The target was a cyclic nucleotide-binding domain-containing protein from Alphaproteobacteria. Its site combined a helical surface with neighbouring strands and loops, where hydrophobic patches lay among charged side chains.

Target sequence: MESMMVAATQTTRFLPFLDPAEESAVLATAPIKSFDRGQLVLDQNVMLRAIFLIEEGSVRVERKDRDQTIPLALLDAGEFFGEMSFVDGSATSARVIADTPTRLRVIDEATINNLIKKDPSFSGRLYRSIAAILSERLRLTSMHLDCLIEGIDFYSQTRAEIEAAAAKLPGADWRSDLVAAMVDRERKG

Starting minibinder, 94 residues: MKELIERVKRNKEYLEEVMEGMSEGKKKIAEYLVKKVKEKLKEIIEKVDDPGLRRLYKQALLIFLHLLAKYFGLPEEVVPAIYLYAKSLVKAEQ

This is the structural model for those sequences.
């Protein structure tokens, strides 16, 4: 059976309903912050009303639940985060860490309020842009199961391939390390 | 084009740095995972046109890459290094 992936066509850019002058103004007034690889950009469970646009570099988004760290996303230049907390005022649901040297534009509430003050109609275009992004995400919620099924298949197939390769190679590094890892899990188990 | 090549080089160096100190067997597993993640990312891009849906498939891929790394005893830091390198290889080939 073909993958359960569903093909769809959609064009989404950052804040799609802003005109070019508004987008330029947002970017020009938003300060740039720089981060070295490994630095914490945004902690989980904090109250922060800002949208972060990645100008250069990459960040990882992860959630820490007790002793587990769950990776949620890797974001590159041109992508953004923080929009949900900005819109609904909730605490951040995940932390963000720079994976490379990274430059971010920080579009905070003060920046947005100043632009609204200059042109009140900006508010409508800004929140329409954010609503479009969130609406798209809601529309795709039903596809989460299909995505997880593909991920489970990837996991199972890849694990089996590595185990099989290790078993077939006389004196192979894979075999020795795989056996050691399996013994260690059994002893801890 | 030159920008993409430089990104591939930087991501490869990052992966090598993270793998420093790992056993040779674990390094080979990590290198194989790069190949598998690259293949899966290409498949996602080919079969899924919607950027939002691509993001969901990539998120699932990242989660299960993390579980593979745990299963084979690889350090957590290797996961983003593998993913970034594989992603940059896919972009350079387009």
């Amino acid at each position: 059976m073909e993958s359960m992936m569903v093909a769809a066509t959609q064009t989404t850019r950052f804040l799609p309903f802003l005109d070019p002058a508004e987008e330029s103004a947002v970017l020009a007034t938003a300060p740039i912050k720089s981060f070295d690889r490994g630095q914490l950009v945004l902690d989980q469970n904090v109250m922060l009303r800002a949208i972060f646009l990645i100008e250069e570099g990459s960040v990882r988004v992860e959630r820490k639940d007790r002793d587990q760290t769950i990776p949620l996303a890797l974001l590159d230049a041109g992508e953004f985060f923080g929009e949900m907390s900005f819109v609904d005022g909730s605490a951040t649901s995940a932390r963000v860490i720079a994976d490379t040297p990274t430059r971010l534009r920080v579009i905070d509430e003060a920046t947005i309020n100043n632009l609204i003050k200059k042109d009140p109609s900006f508010s409508g275009r800004l929140y329409r842009s954010i609503a479009a992004i969130l609406s798209e995400r809601l529309r795709l919620t039903s596809m989460h199961l299909d995505c997880l099924i593909e991920g489970i298949d990837f996991y199972s197939q890849t694990r089996a391939e590595i185990e099989a390769a290790a078993a077939k190679l006389p004196g192979a590094d894979w075999r020795s390390d795989l056996v050691a890892a399996m013994v260690d899990r059994e002893r801890k188990g | 084009m030159k920008e993409l090549i430089e990104r591939v080089k930087r991501n490869k160096e990052y992966l090598e740095e993270v793998m420093e100190g790992m056993s040779e067997g674990k390094k080979k597993i990590a290198e194989y995972l790069v190949k598998k993640v690259k293949e899966k990312l290409k498949e996602i891009i080919e079969k899924v046109d919607d950027p939002g849906l691509r993001r969901l498939y990539k998120q699932a891929l990242l989660i299960f890459l993390h579980l593979l790394a745990k299963y084979f005893g690889l350090p957590e830091e290797v996961v983003p290094a593998i993913y970034l390198y594989a992603k940059s290889l896919v972009k350079a080939e387009q």

All structures and verdicts on binding here came from computation, with nothing measured by experiment. Each candidate carried substitutions in the template, the best binder so far.

## Candidate 1

Ala60Tyr/Leu67Lys/Leu84Arg came out ahead in the prediction and became the template. On binder helix 3, Ala60 had touched only target Cys147; tyrosine also reached Leu148 and hydrogen-bonded to His144, apparently filling unused space. Lys67 stayed against target Tyr155, while Arg84 on helix 4 added a salt bridge to the existing contact with target Asp99. Either gain could have contributed.

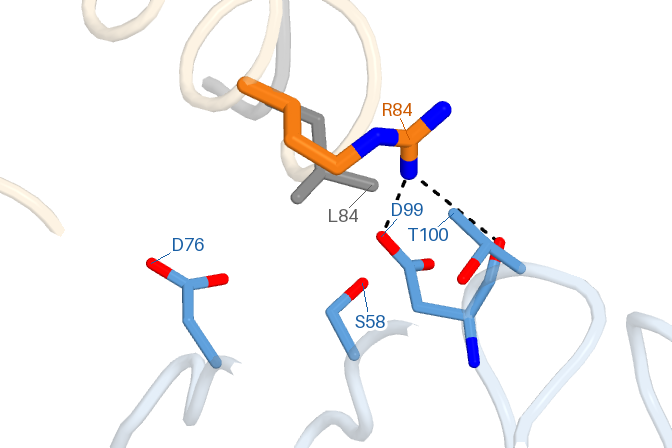
Leu84Arg near target Asp99 and Thr100, with the old side chain gray, the new one orange and target residues blue. Each close-up shows one of several predicted models, with close polar atoms joined by dashes; a bond that most other predictions lack is treated as absent in the text.

## Candidate 2

Lys28Met/Glu76Arg left predicted binding about the same and was not kept. Position 28 made no lasting contact in either form. Arg76 on helix 4 paired with target Glu62 but also approached Arg95, so attraction and repulsion may have cancelled.

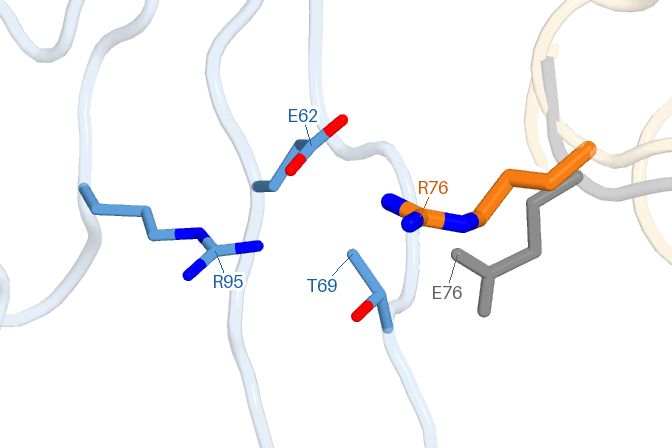
Glu76Arg with target Glu62, Thr69 and Arg95.

## Candidate 3

Ser23Ala/Lys28Phe/Leu68Tyr was predicted to impair binding and was dropped. Ala23 remained peripheral, and Phe28 reached target Ala165 and Leu169. On helix 3, Tyr68 hydrogen-bonded to the backbone of target Phe154 and Tyr155 but lost leucine's contact with Arg159. Binder Lys47 also lost its salt bridge to target Glu150. These mixed changes singled out no cause.

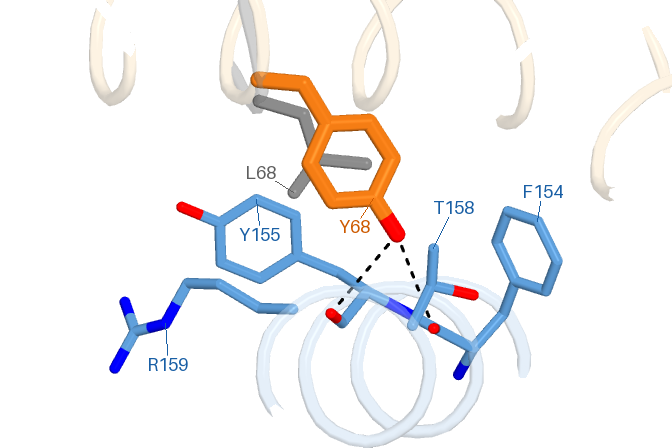
Leu68Tyr among target Phe154, Tyr155, Thr158 and Arg159.

## Candidate 4

With Glu24Asp/Leu33Met, both on helix 2, the prediction stayed level and the template stood. Asp24 came against target Asp173, a new contact but one between like charges. Met33 lay against target Ile162, as the similarly hydrophobic leucine had.

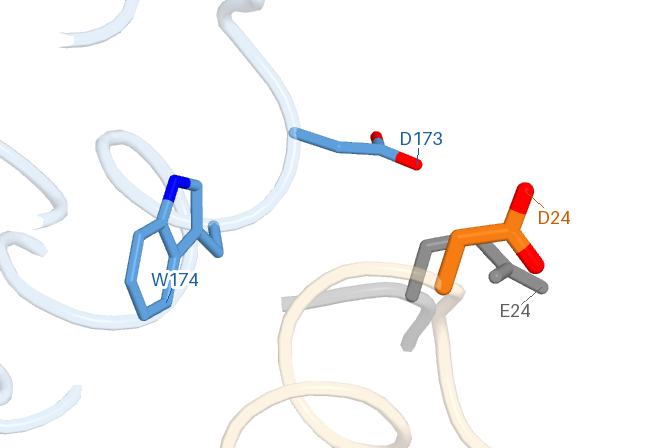
Glu24Asp beside target Asp173 and Trp174.

## Candidate 5

Tyr71Asp/Ala81Asp was predicted to improve binding and was carried forward. Tyr71 on helix 3 had rested against target Arg159 and Arg185 and hydrogen-bonded to Glu163. Aspartate instead formed salt bridges with both arginines and a hydrogen bond to target Tyr155. On helix 4, the previously idle position 81 paired with target Arg37, though close to Asp99, while binder Glu17 lost its own bridge to that arginine. Matching the target's positive charges probably drove the gain.

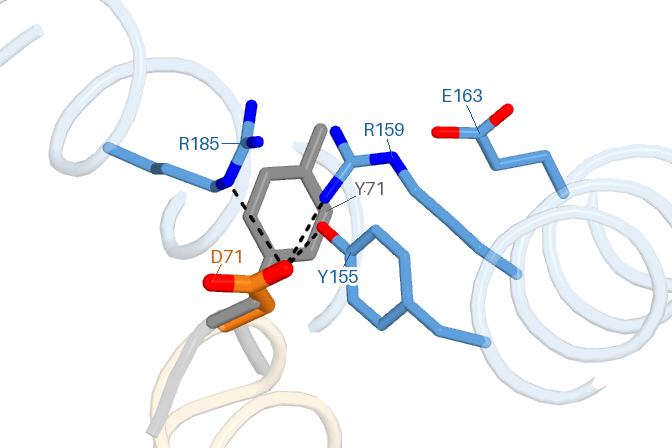
Tyr71Asp with target Tyr155, Arg159, Glu163 and Arg185.

## Candidate 6

Tyr32Phe/Lys58Ala/Tyr60Pro came out behind in the prediction and was discarded. Phe32 lacked the hydroxyl that had bonded to target Glu161, and position 58 stayed off the interface. Pro60 gave up both packing and hydrogen bonding with target His144; having no backbone amide hydrogen, it may also have strained helix 3.

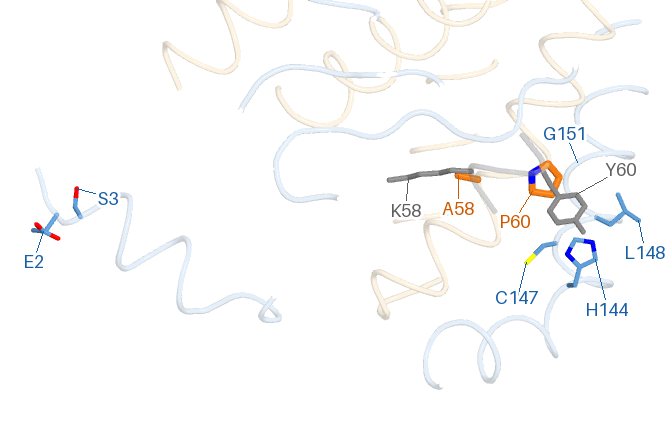
Tyr60Pro/Lys58Ala with target His144, Cys147 and Leu148.

## Candidate 7

Lys36Phe/Leu53Met/Leu62Glu fell far behind the template in the prediction and was rejected. Phe36 on helix 2 lost the salt bridge to target Glu161 and the contact with Phe154, and binder Tyr32 let go of that glutamate too. Met53 kept leucine's partners. Glu62 lost target Ala73 and placed a charge against nonpolar Pro71. Positions 36 and 62 were both plausible causes.

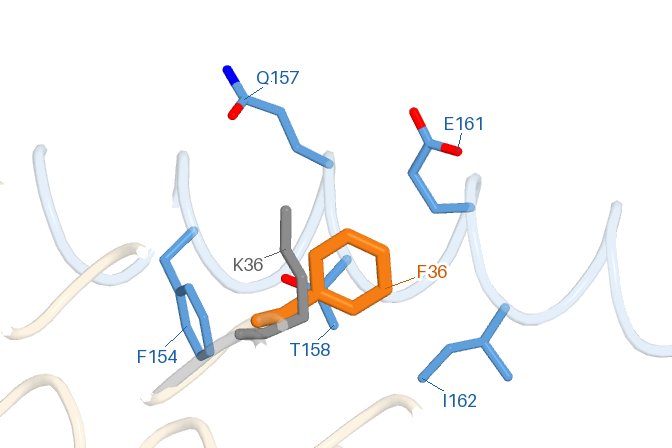
Lys36Phe near target Phe154, Thr158 and Glu161.

## Candidate 8

Lys28Glu/Lys40Tyr/Phe64Asn made little difference to predicted binding and was not adopted. Glu28 drew back from target Trp174, and Tyr40 lost the salt bridge to target Glu150. Asn64 traded packing against target Leu148 and Ile152 for a hydrogen bond to the Gly151 backbone. The contacts did not explain why these losses cost so little.

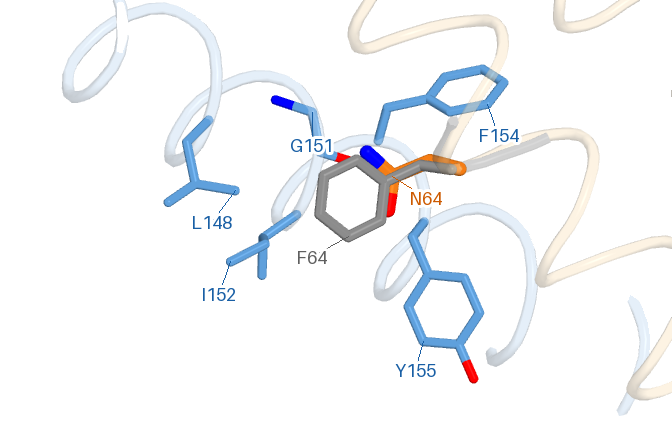
Phe64Asn with target Leu148, Gly151, Ile152 and Tyr155.

## Candidate 9

Glu24Met/Lys67Asn came out level in the prediction, leaving the template in place. Position 24 had no stable partner before or after. Asn67 still touched target Tyr155 and removed a positive charge from beside Arg185, to no evident benefit.

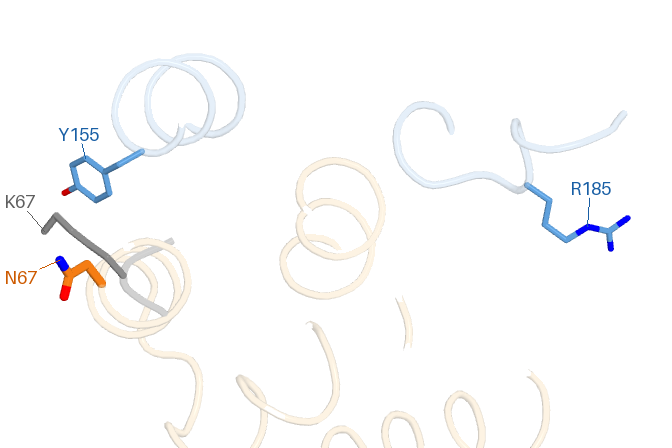
Lys67Asn beside target Tyr155 and Arg185.

## Candidate 10

Predicted binding held steady with Leu68Tyr/Lys70Pro, which was set aside. Tyr68 retained target Tyr155 but lost Phe154, Thr158 and Arg159, while position 70 remained marginal. Gains elsewhere, including a salt bridge from binder Asp50 to target Arg139, may have compensated.

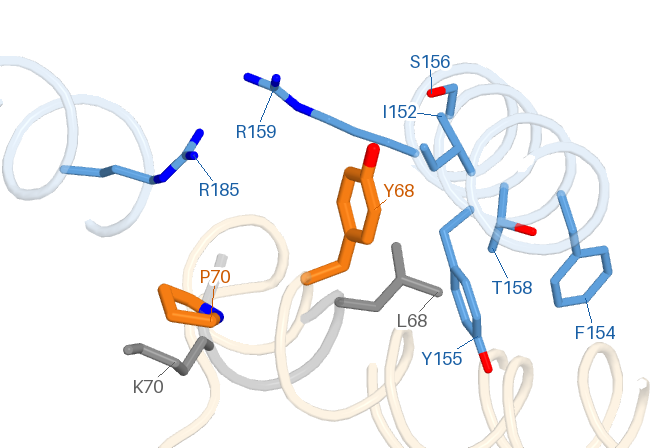
Leu68Tyr/Lys70Pro with target Phe154, Tyr155, Arg159 and Arg185.

## Candidate 11

Leu61Trp/Lys70Val was predicted to be roughly neutral and was not retained. On helix 3, Trp61 exchanged leucine's contact with target Phe154 for packing and a hydrogen bond with Glu150, seemingly an even trade. Val70 made no persistent contact.

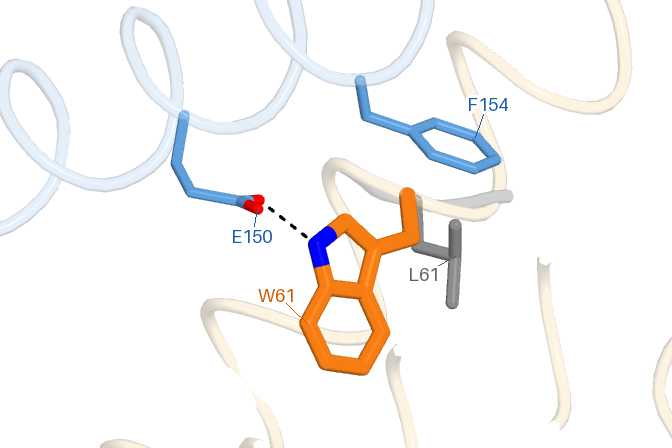
Leu61Trp near target Glu150 and Phe154.

## Candidate 12

Phe64Trp/Phe72Tyr matched the template in the prediction without replacing it. Both rings on helix 3 kept their partners: target Leu148, Gly151, Ile152 and Tyr155 for position 64, and target Arg159, Ile162 and Leu178 for position 72. The new hydroxyl bonded to target Glu163, perhaps gaining little over bonding to water.

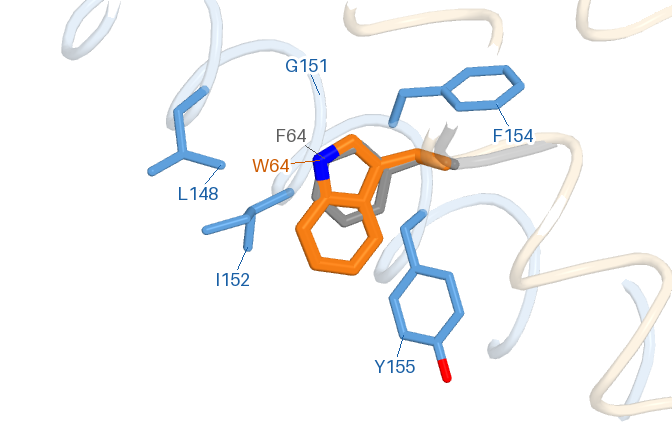
Phe64Trp among target Leu148, Gly151, Ile152 and Tyr155.

## Candidate 13

Pro51Ile/Arg54His scarcely moved the prediction, so the template stayed. At the start of helix 3, Ile51 packed against target Gln10 and Thr12, where proline had only grazed the latter. Position 54 remained out of contact, and binder Leu53 lost target Leu140, possibly offsetting the gain.

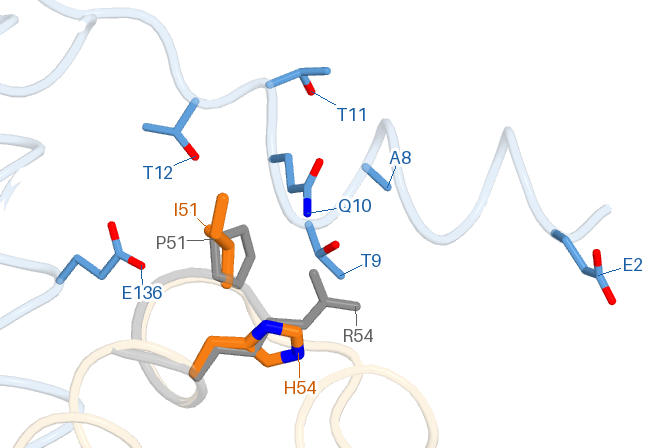
Pro51Ile/Arg54His with target Gln10, Thr12 and Glu136.

## Candidate 14

Gln59Asp/Tyr83Phe came out ahead in the prediction and became the template. Direct contacts explained little: Asp59 on helix 3 only brushed target Leu72 and Ala73, and Phe83 on helix 4 covered target Leu74 as tyrosine had. However, binder Arg55 gained a salt bridge to target Glu79 and a hydrogen bond to the Leu74 backbone. Asp59, one helical turn away, may have helped orient it.

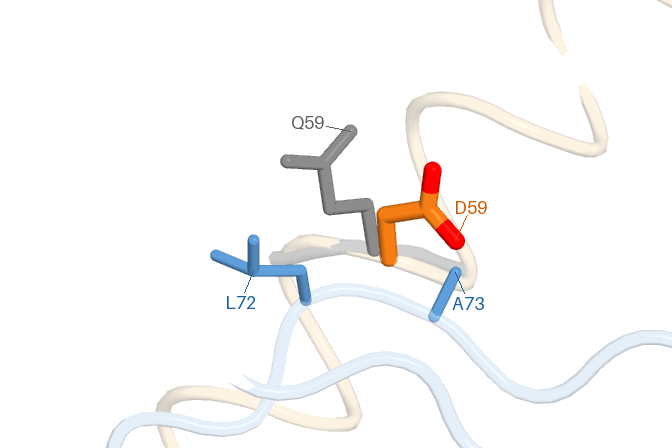
Gln59Asp beside target Leu72 and Ala73.

## Candidate 15

Tyr14Lys/Tyr60Ser/Phe64Lys was predicted to impair binding severely and was dropped. Lys14 on helix 1 lost target Thr100 and set a positive charge beside Arg37. The small Ser60 no longer reached target His144 or Leu148, and Lys64 also lost that leucine while bringing charge into a hydrophobic patch. Binder Leu56 lost target Met143 and His144, suggesting wider loosening along helix 3.

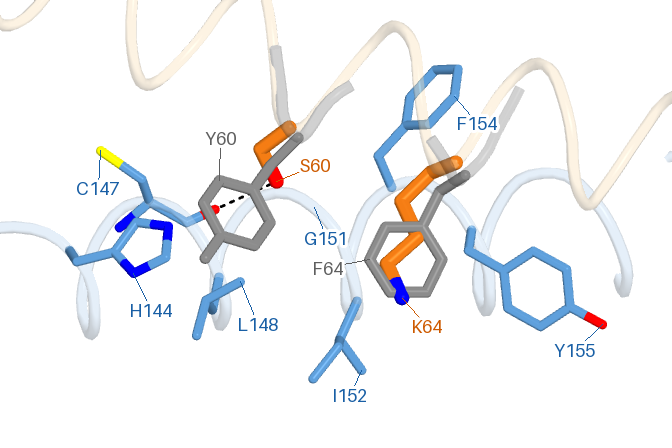
Tyr60Ser/Phe64Lys with target His144, Cys147, Leu148, Ile152 and Tyr155.

## The resulting design

Candidate 14 was best overall, far ahead of the start in the prediction, with a confidently modelled interface. It carried Gln59Asp/Ala60Tyr/Leu67Lys/Tyr71Asp/Ala81Asp/Tyr83Phe/Leu84Arg.

Final sequence: MKELIERVKRNKEYLEEVMEGMSEGKKKIAEYLVKKVKEKLKEIIEKVDDPGLRRLYKDYLLIFLHKLAKDFGLPEEVVPDIFRYAKSLVKAEQ

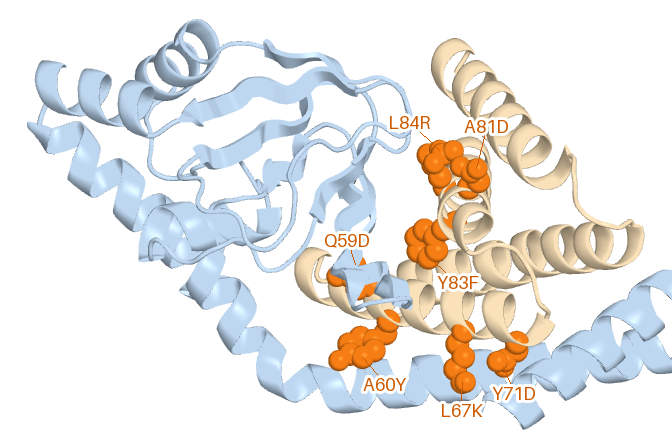
The final complex, with the target pale blue, the binder pale orange and side chains that differ from the start as orange spheres.

## What the target wants

Because substitutions came in groups, individual preferences remained inferences. The predictions favored a largely hydrophobic helix 3, with binder Leu56, Tyr60, Phe64, Leu68 and Phe72 along the target's helical surface, and binder Leu62 and Phe83 covering target Leu74. They favored tyrosine at 60, whereas 64 tolerated tryptophan or asparagine.

Around this core, the predictions favored complementary polar groups: aspartate at 71 for target Arg159 and Arg185, aspartate at 81 for target Arg37, arginines at 55 and 84 for target Glu79 and Asp99, and binder Tyr32 and Lys36 for target Glu161. They disfavored combinations that put proline or serine at 60, glutamate at 62 or lysine at 14 and 64, or that broke the polar bonds to target Glu161.